# Nanobody mutations against an AlpA family transcriptional regulator

The target is an AlpA family transcriptional regulator.

Target sequence: MPNSSQDGDTLINKQTVSFKVGFGKTKLAEMVKNNQFPQPIRFSQNCIRWRLSEVNQWIEEQAATRNIQGGNE

Starting nanobody, numbered sequentially along the chain: EVQLVESGGGLVQPGGSLRLSCAASGYTSSIGITGWYRQAPGKGREFVAAITNDGLPIYADSVKGRFTISRDNSKNTVYLQMNSLRAEDTAVYYCAALLGGDLNYRYWGQGTQVTVSS

Here is the predicted structure of the unmutated complex.
């Protein structure tokens, strides 16, 4: 029987996030600093993770926003 | 508030094994992540391993393949099984609890000494 860990969220590393969103790690770090991307969980300087659900939600919000933005910038 | 009590430290020979326990009490439903950090004399505190409340483990590279983190939700206890211990694993091991989406607050245990020496 599945439990909450099988049906629940997962944690992904910076490389996986970068691949999913199409940004390099430097751009990703900048967006996190500027509150333009979900904040990670920081276990150490070299060990940070994101909840997959939050990253996916951000992606969906960007898709919706792109459809609304009309030609500026 | 949350209280954390570590146990299971001790003296062990290189290549040996120890199992650390971190028992949580108090307002434990707010804990999102429980983990282990260690501090050797003269060094900064180092991340070792963590596990989410839904069971996802995370390991520092230095311990992958040798250490296993697990949890028993019925006992509010997180375990760190340490195998193939080396002298470099000698440290005080601290249990830490991170609250859900707010990582500004961490609860720490008092630490348990692990010494790997022949």
């Amino acid at each position: 029987m599945p439990n909450s860990s099988q049906d629940g969220d997962t944690l992904i590393n910076k490389q996986t996030v970068s691949f999913k969103v199409g940004f390099g790690k430097t751009k990703l770090a900048e967006m996190v600093k500027n509150n333009q991307f979900p904040q990670p969980i920081r276990f150490s300087q070299n060990c940070i993770r994101w909840r997959l659900s939050e990253v996916n939600q951000w992606i969906e919000e960007q898709a919706a926003t792109r459809n609304i933005q009309g030609g500026n910038e | 508030e949350v209280q954390l009590v570590e146990s299971g430290g001790g003296l062990v020979q290189p290549g040996g094994s120890l199992r650390l326990s971190c028992a949580a009490s108090g307002y434990t439903s707010s804990i999102g992540i429980t983990g282990w950090y260690r501090q050797a004399p003269g060094k900064g505190r180092e991340f070792v391993a963590a596990i989410t409340n839904d069971g996802l483990p995370i390991y520092a590279d230095s311990v992958k393949g040798r250490f296993t983190i697990s949890r028993d939700n019925s006992k509010n206890t997180v375990y760190l099984q340490m195998n193939s211990l080396r002298a470099e694993d000698t440290a005080v091991y601290y249990c830490a609890a991170l609250l859900g989406g707010d990582l500004n607050y961490r609860y720490w245990g008092q630490g348990t000494q692990v010494t790997v020496s022949s």

Every structure and binding outcome here is computed, and none has been measured.

## I58P + R106S

What happens with proline in the binder's CDR2 and serine in its CDR3?

Prediction: I58P + R106S binds more weakly than the start. Neither design has a reliably placed interface, so contacts cannot explain the difference.

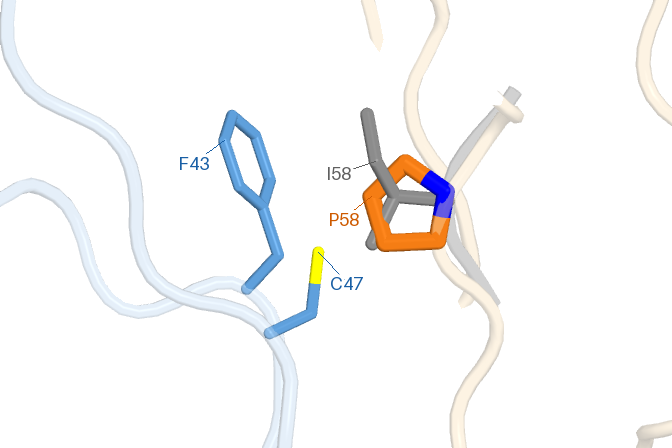
I58P near target Phe43 and Cys47, old binder overlaid on the new pose, with the old side chain gray, the new one orange and target residues blue. Each close-up shows one of several predicted models, with close polar atoms joined by dashes; the text follows the consensus of the predictions, so the two can differ.

## T52S + D54Y

How does CDR2 respond to a smaller hydroxyl side chain and an aromatic ring in place of an acid?

Prediction: Binding is weaker with T52S + D54Y. The pose remains uncertain, and the two effects cannot be separated.

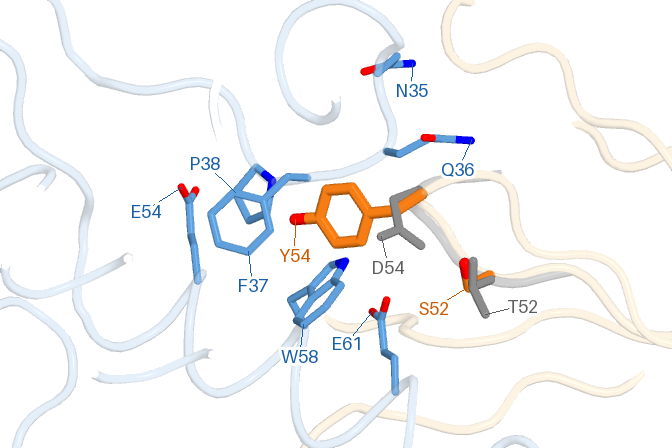
T52S + D54Y near target Gln36, Phe37 and Trp58, old binder overlaid on the new pose.

## D54E

Does lengthening this CDR2 acid matter?

Prediction: D54E leaves binding about the same. Glutamate keeps the negative charge, but the nanobody still has no dependable placement, and the start is retained.

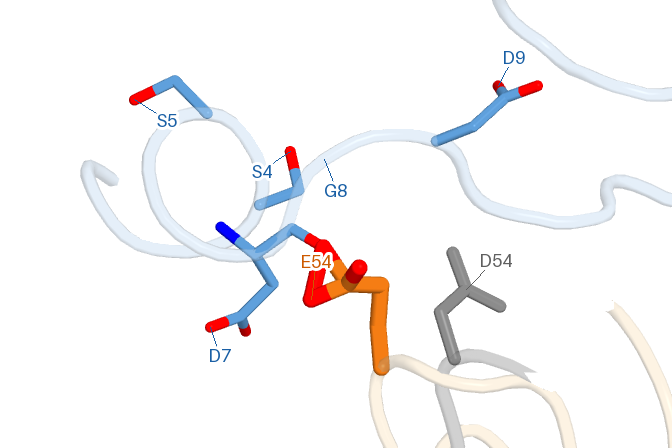
D54E with target residues including Asp7, Gly8 and Asp9.

## I58F + R106G

What about a ring at binder position 58 and no side chain at 106?

Prediction: I58F + R106G weakens binding. With the interface unresolved, the cause is unclear.

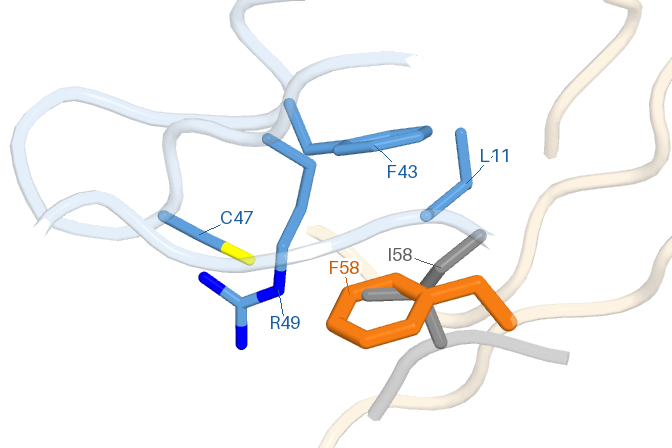
I58F beside target Leu11, Phe43, Cys47 and Arg49.

## R106D

What does reversing a CDR3 charge do?

Prediction: R106D gives weaker binding. All three replacements of binder Arg106 have accompanied losses, suggesting that arginine is useful here, although no trustworthy pose shows why.

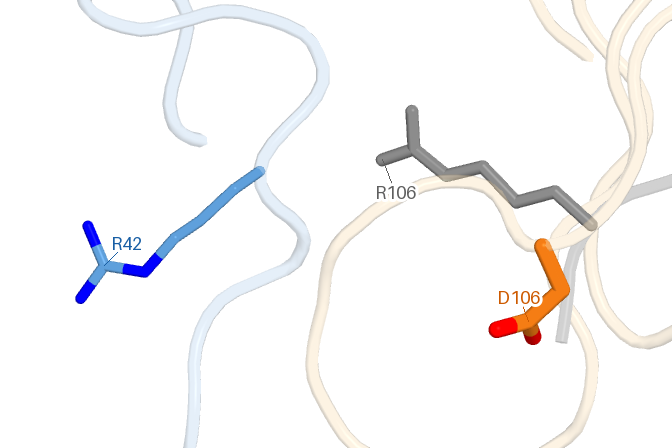
R106D with target Arg42.

## I33G + A50V + I58L

How does redistributing hydrophobic bulk across CDR1 and CDR2 fare?

Prediction: For I33G + A50V + I58L, binding is weaker. The complex is again uncertain, and no single mutation can be blamed.

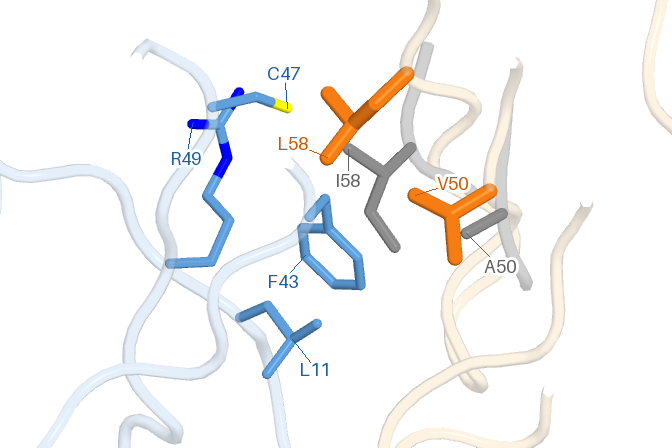
A50V and I58L beside target Leu11, Phe43, Cys47 and Arg49.

## I58V

What does removing one carbon from binder Ile58 do?

Prediction: I58V makes binding stronger and becomes the best design so far. A credible pose emerges, with Val58 nestled against target Leu11, Phe43 and Arg49. Valine keeps isoleucine's branched, nonpolar character in less space, which may suit this largely hydrophobic patch.

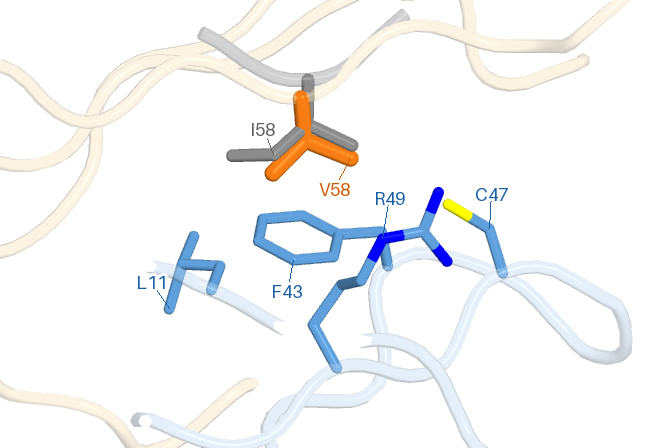
I58V beside target Leu11, Phe43, Cys47 and Arg49.

## N53G + G101R + L103W

Building on Val58, what follows from trimming CDR2 and enlarging two CDR3 residues?

Prediction: N53G + G101R + L103W binds more strongly, and all three are carried forward. Binder Trp103 reaches target Ile41, whereas Leu103 had no consistent partner. Gly53 gives up asparagine's faint contact with target Arg51, and binder position 101 makes no lasting contact as either glycine or arginine. Tryptophan's broad ring is a plausible contributor, but this variant does not isolate it.

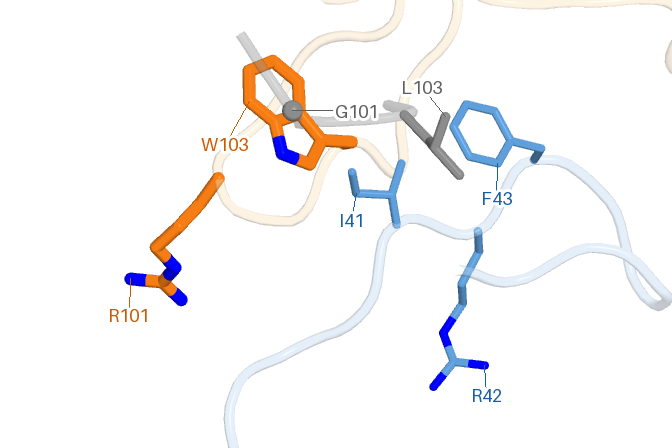
G101R and L103W with target Ile41, Arg42 and Phe43.

## T34M + L98F

What do methionine in CDR1 and phenylalanine in CDR3 bring?

Prediction: Binding is stronger with T34M + L98F, making this the best design so far. Binder Phe98 rests against target Phe43, as leucine did, while Met34, like threonine, has no regular target contact. Binder Trp103 gains contacts with target Arg42 and Ser44. The pair may settle CDR3 along this strand, though their separate shares are unknown.

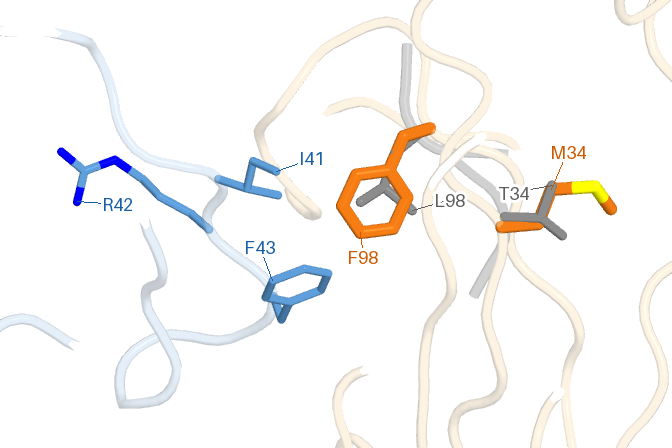
T34M + L98F with target Ile41, Arg42 and Phe43.

## D54Y

How does tyrosine alone fare at binder position 54, now that the interface is defined?

Prediction: D54Y makes binding much weaker. Binder Asp54 forms a salt bridge with target Arg51, despite lying near the similarly charged target Asp9. With neutral, bulky tyrosine, no reliable pose remains, suggesting that the acid helps anchor CDR2.

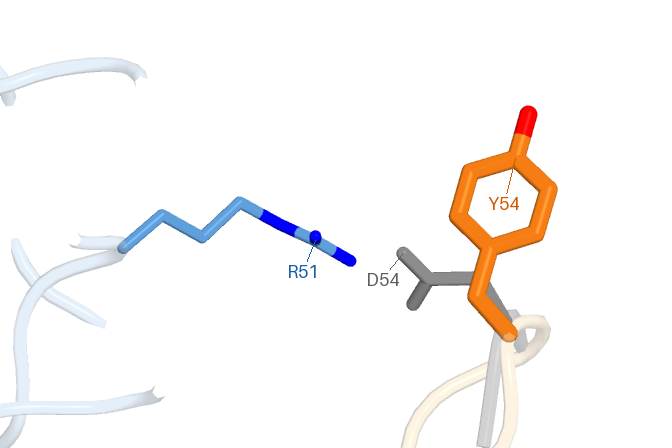
D54Y near target Arg51, with the variant overlaid on the earlier design's pose.

## R101Y

What happens when a ring replaces this CDR3 arginine?

Prediction: With R101Y, binding is far weaker. In the best design so far, binder Arg101 now forms a salt bridge with target Glu54 and a hydrogen bond to the backbone of target Gln39. Tyrosine loses both. It keeps the Ile41 contact and the backbone pairing with Arg42, and lies against Gln39 and Pro40. Arginine's polar interactions apparently outweigh both that packing and any repulsion from nearby target Arg51.

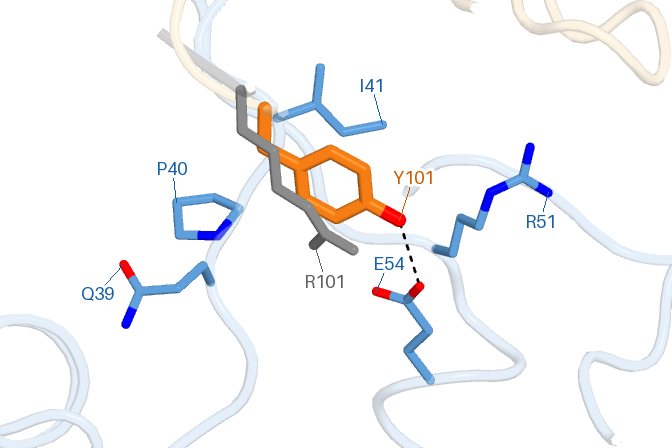
R101Y with target Gln39, Pro40, Ile41, Arg51 and Glu54.

## F98Y

What does adding a hydroxyl to binder Phe98 do?

Prediction: F98Y weakens binding. Phenylalanine sits against target Phe43, but tyrosine only grazes Phe43 and Arg42. The hydroxyl gains no hydrogen bond to the target and may keep the ring from seating closely.

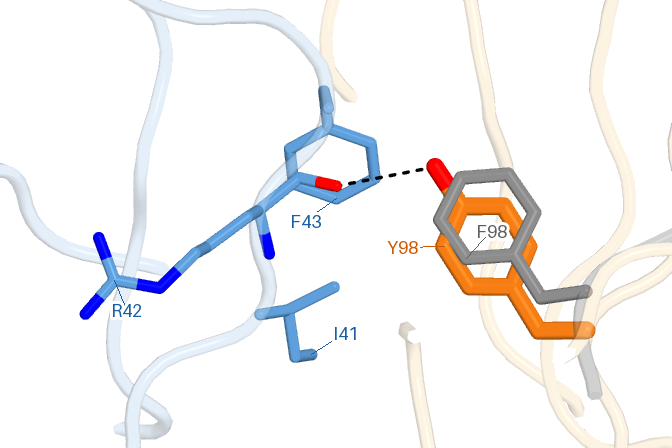
F98Y beside target Ile41, Arg42 and Phe43.

## L56Q + D102A

What follows from a more polar CDR2 residue and one less acid in CDR3?

Prediction: L56Q + D102A binds much more weakly. Binder Leu56 spans target Asp9, Thr10 and Leu11, whereas glutamine engages only Leu11, including a hydrogen bond to its backbone. Ala102 loses aspartate's contact with target Arg42.

The nanobody shifts, with its Ile33 moving from target Ile41 to Phe43 and its Thr52 and Trp103 meeting Leu11. The binder's Asp54 salt bridge and Val58's contact with target Arg49 disappear. Either mutation could be responsible.

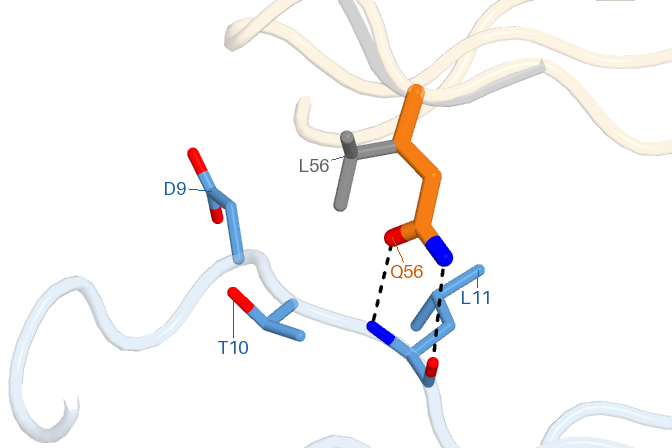
L56Q with target Asp9, Thr10 and Leu11, old binder overlaid on the new pose.

## W103T

How does a small polar residue compare with the CDR3 tryptophan?

Prediction: Binding becomes far weaker with W103T. Binder Trp103 covers target Arg42, Phe43 and Ser44 and pairs with the Arg42 backbone. Threonine still touches Arg42 and hydrogen-bonds to its backbone, but misses the other two. Binder Arg101 also loses its Ile41 contact and Arg42 backbone bond, and binder Asp102 leaves Arg42. The large ring therefore seems to support the neighboring loop as well.

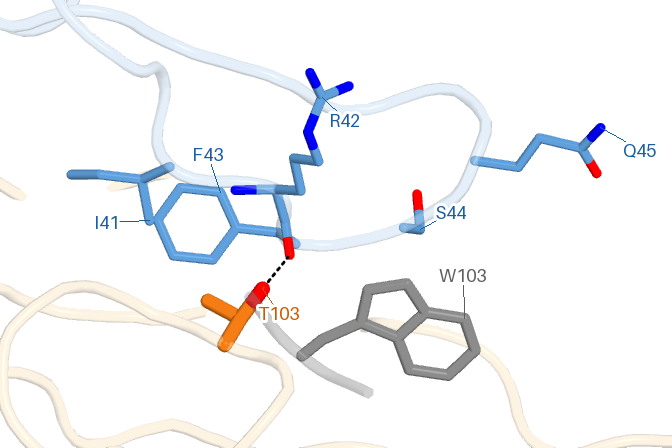
W103T along target Ile41 through Gln45.

## D54Q + R101Y

What happens when binder Asp54 and Arg101 both become neutral?

Prediction: D54Q + R101Y gives much weaker binding. Both salt bridges vanish. Gln54 touches target Asp9 and makes a backbone hydrogen bond with it, while Tyr101 merely brushes target Arg51. In the shifted pose, binder Ile33 and Thr52 gain contacts, but Leu56 leaves target Leu11, and Asp102 and the Trp103 backbone release target Arg42. Since R101Y is costly alone, glutamine's own effect is uncertain.

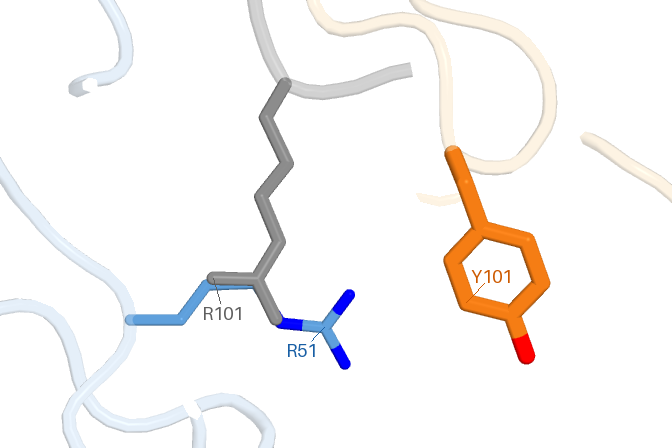
R101Y near target Arg51, old binder overlaid on the new pose.

## D54Y + V58Y + W103F

How do three aromatic replacements across CDR2 and CDR3 fare?

Prediction: For D54Y + V58Y + W103F, binding is far weaker. The nanobody adopts a different pose, leaving these positions' earlier partners. Binder Tyr54 meets target Gln36, Phe37, Pro38, Trp58 and Glu61. Tyr58 hydrogen-bonds to target Gln62 and touches Thr65 and Gln69, while Phe103 lies against target Glu60, Glu61 and Ala64. These contacts apparently cannot replace the original salt bridge and strand packing.

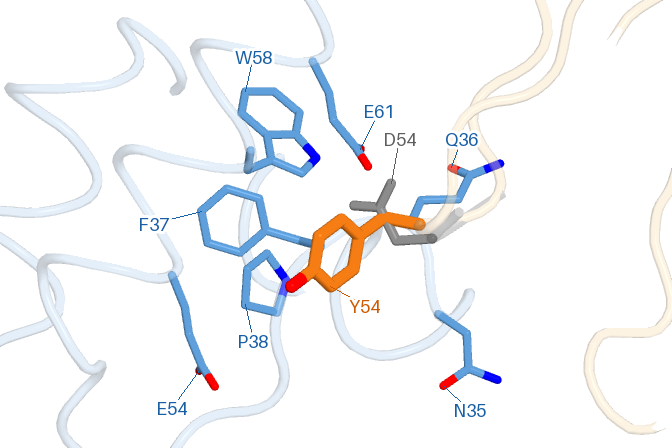
D54Y near target Gln36, Phe37, Pro38, Trp58 and Glu61, old binder overlaid on the new pose.

## The overall best design

The best design is T34M + N53G + I58V + L98F + G101R + L103W. Its modelled interface is confident, and its predicted binding is far stronger than the start's.

Final sequence: EVQLVESGGGLVQPGGSLRLSCAASGYTSSIGIMGWYRQAPGKGREFVAAITGDGLPVYADSVKGRFTISRDNSKNTVYLQMNSLRAEDTAVYYCAAFLGRDWNYRYWGQGTQVTVSS

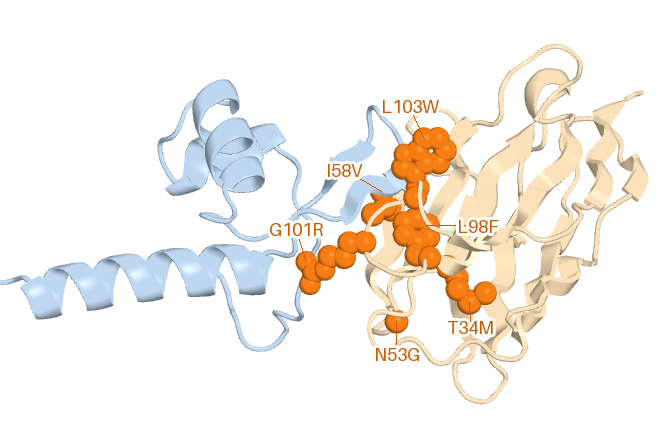
The whole final complex, with the target pale blue, the binder pale orange and side chains that differ from the start as orange spheres.

## What this target wants from a binder

The predictions favor hydrophobic cover around target Phe43 and backbone pairing with target Arg42. On the binder, that means compact valine at 58, phenylalanine at 98 and broad tryptophan at 103. Binder Ala50 and framework Phe47 also touch Phe43, and framework Tyr37 hydrogen-bonds to its backbone. Binder Ile33, Leu56 and Asp102 extend the contact to target Ile41, Leu11 and Arg42, respectively, though none was changed alone.

They also favor two complementary charges: an acid at binder 54 facing target Arg51, and arginine at binder 101 reaching target Glu54.

The changes to avoid, by these predictions, are replacing either charge with tyrosine, adding a hydroxyl at 98, shrinking Trp103 to threonine and, less certainly, replacing Arg106. New contacts elsewhere do not make up for losing these anchors in any variant modelled here.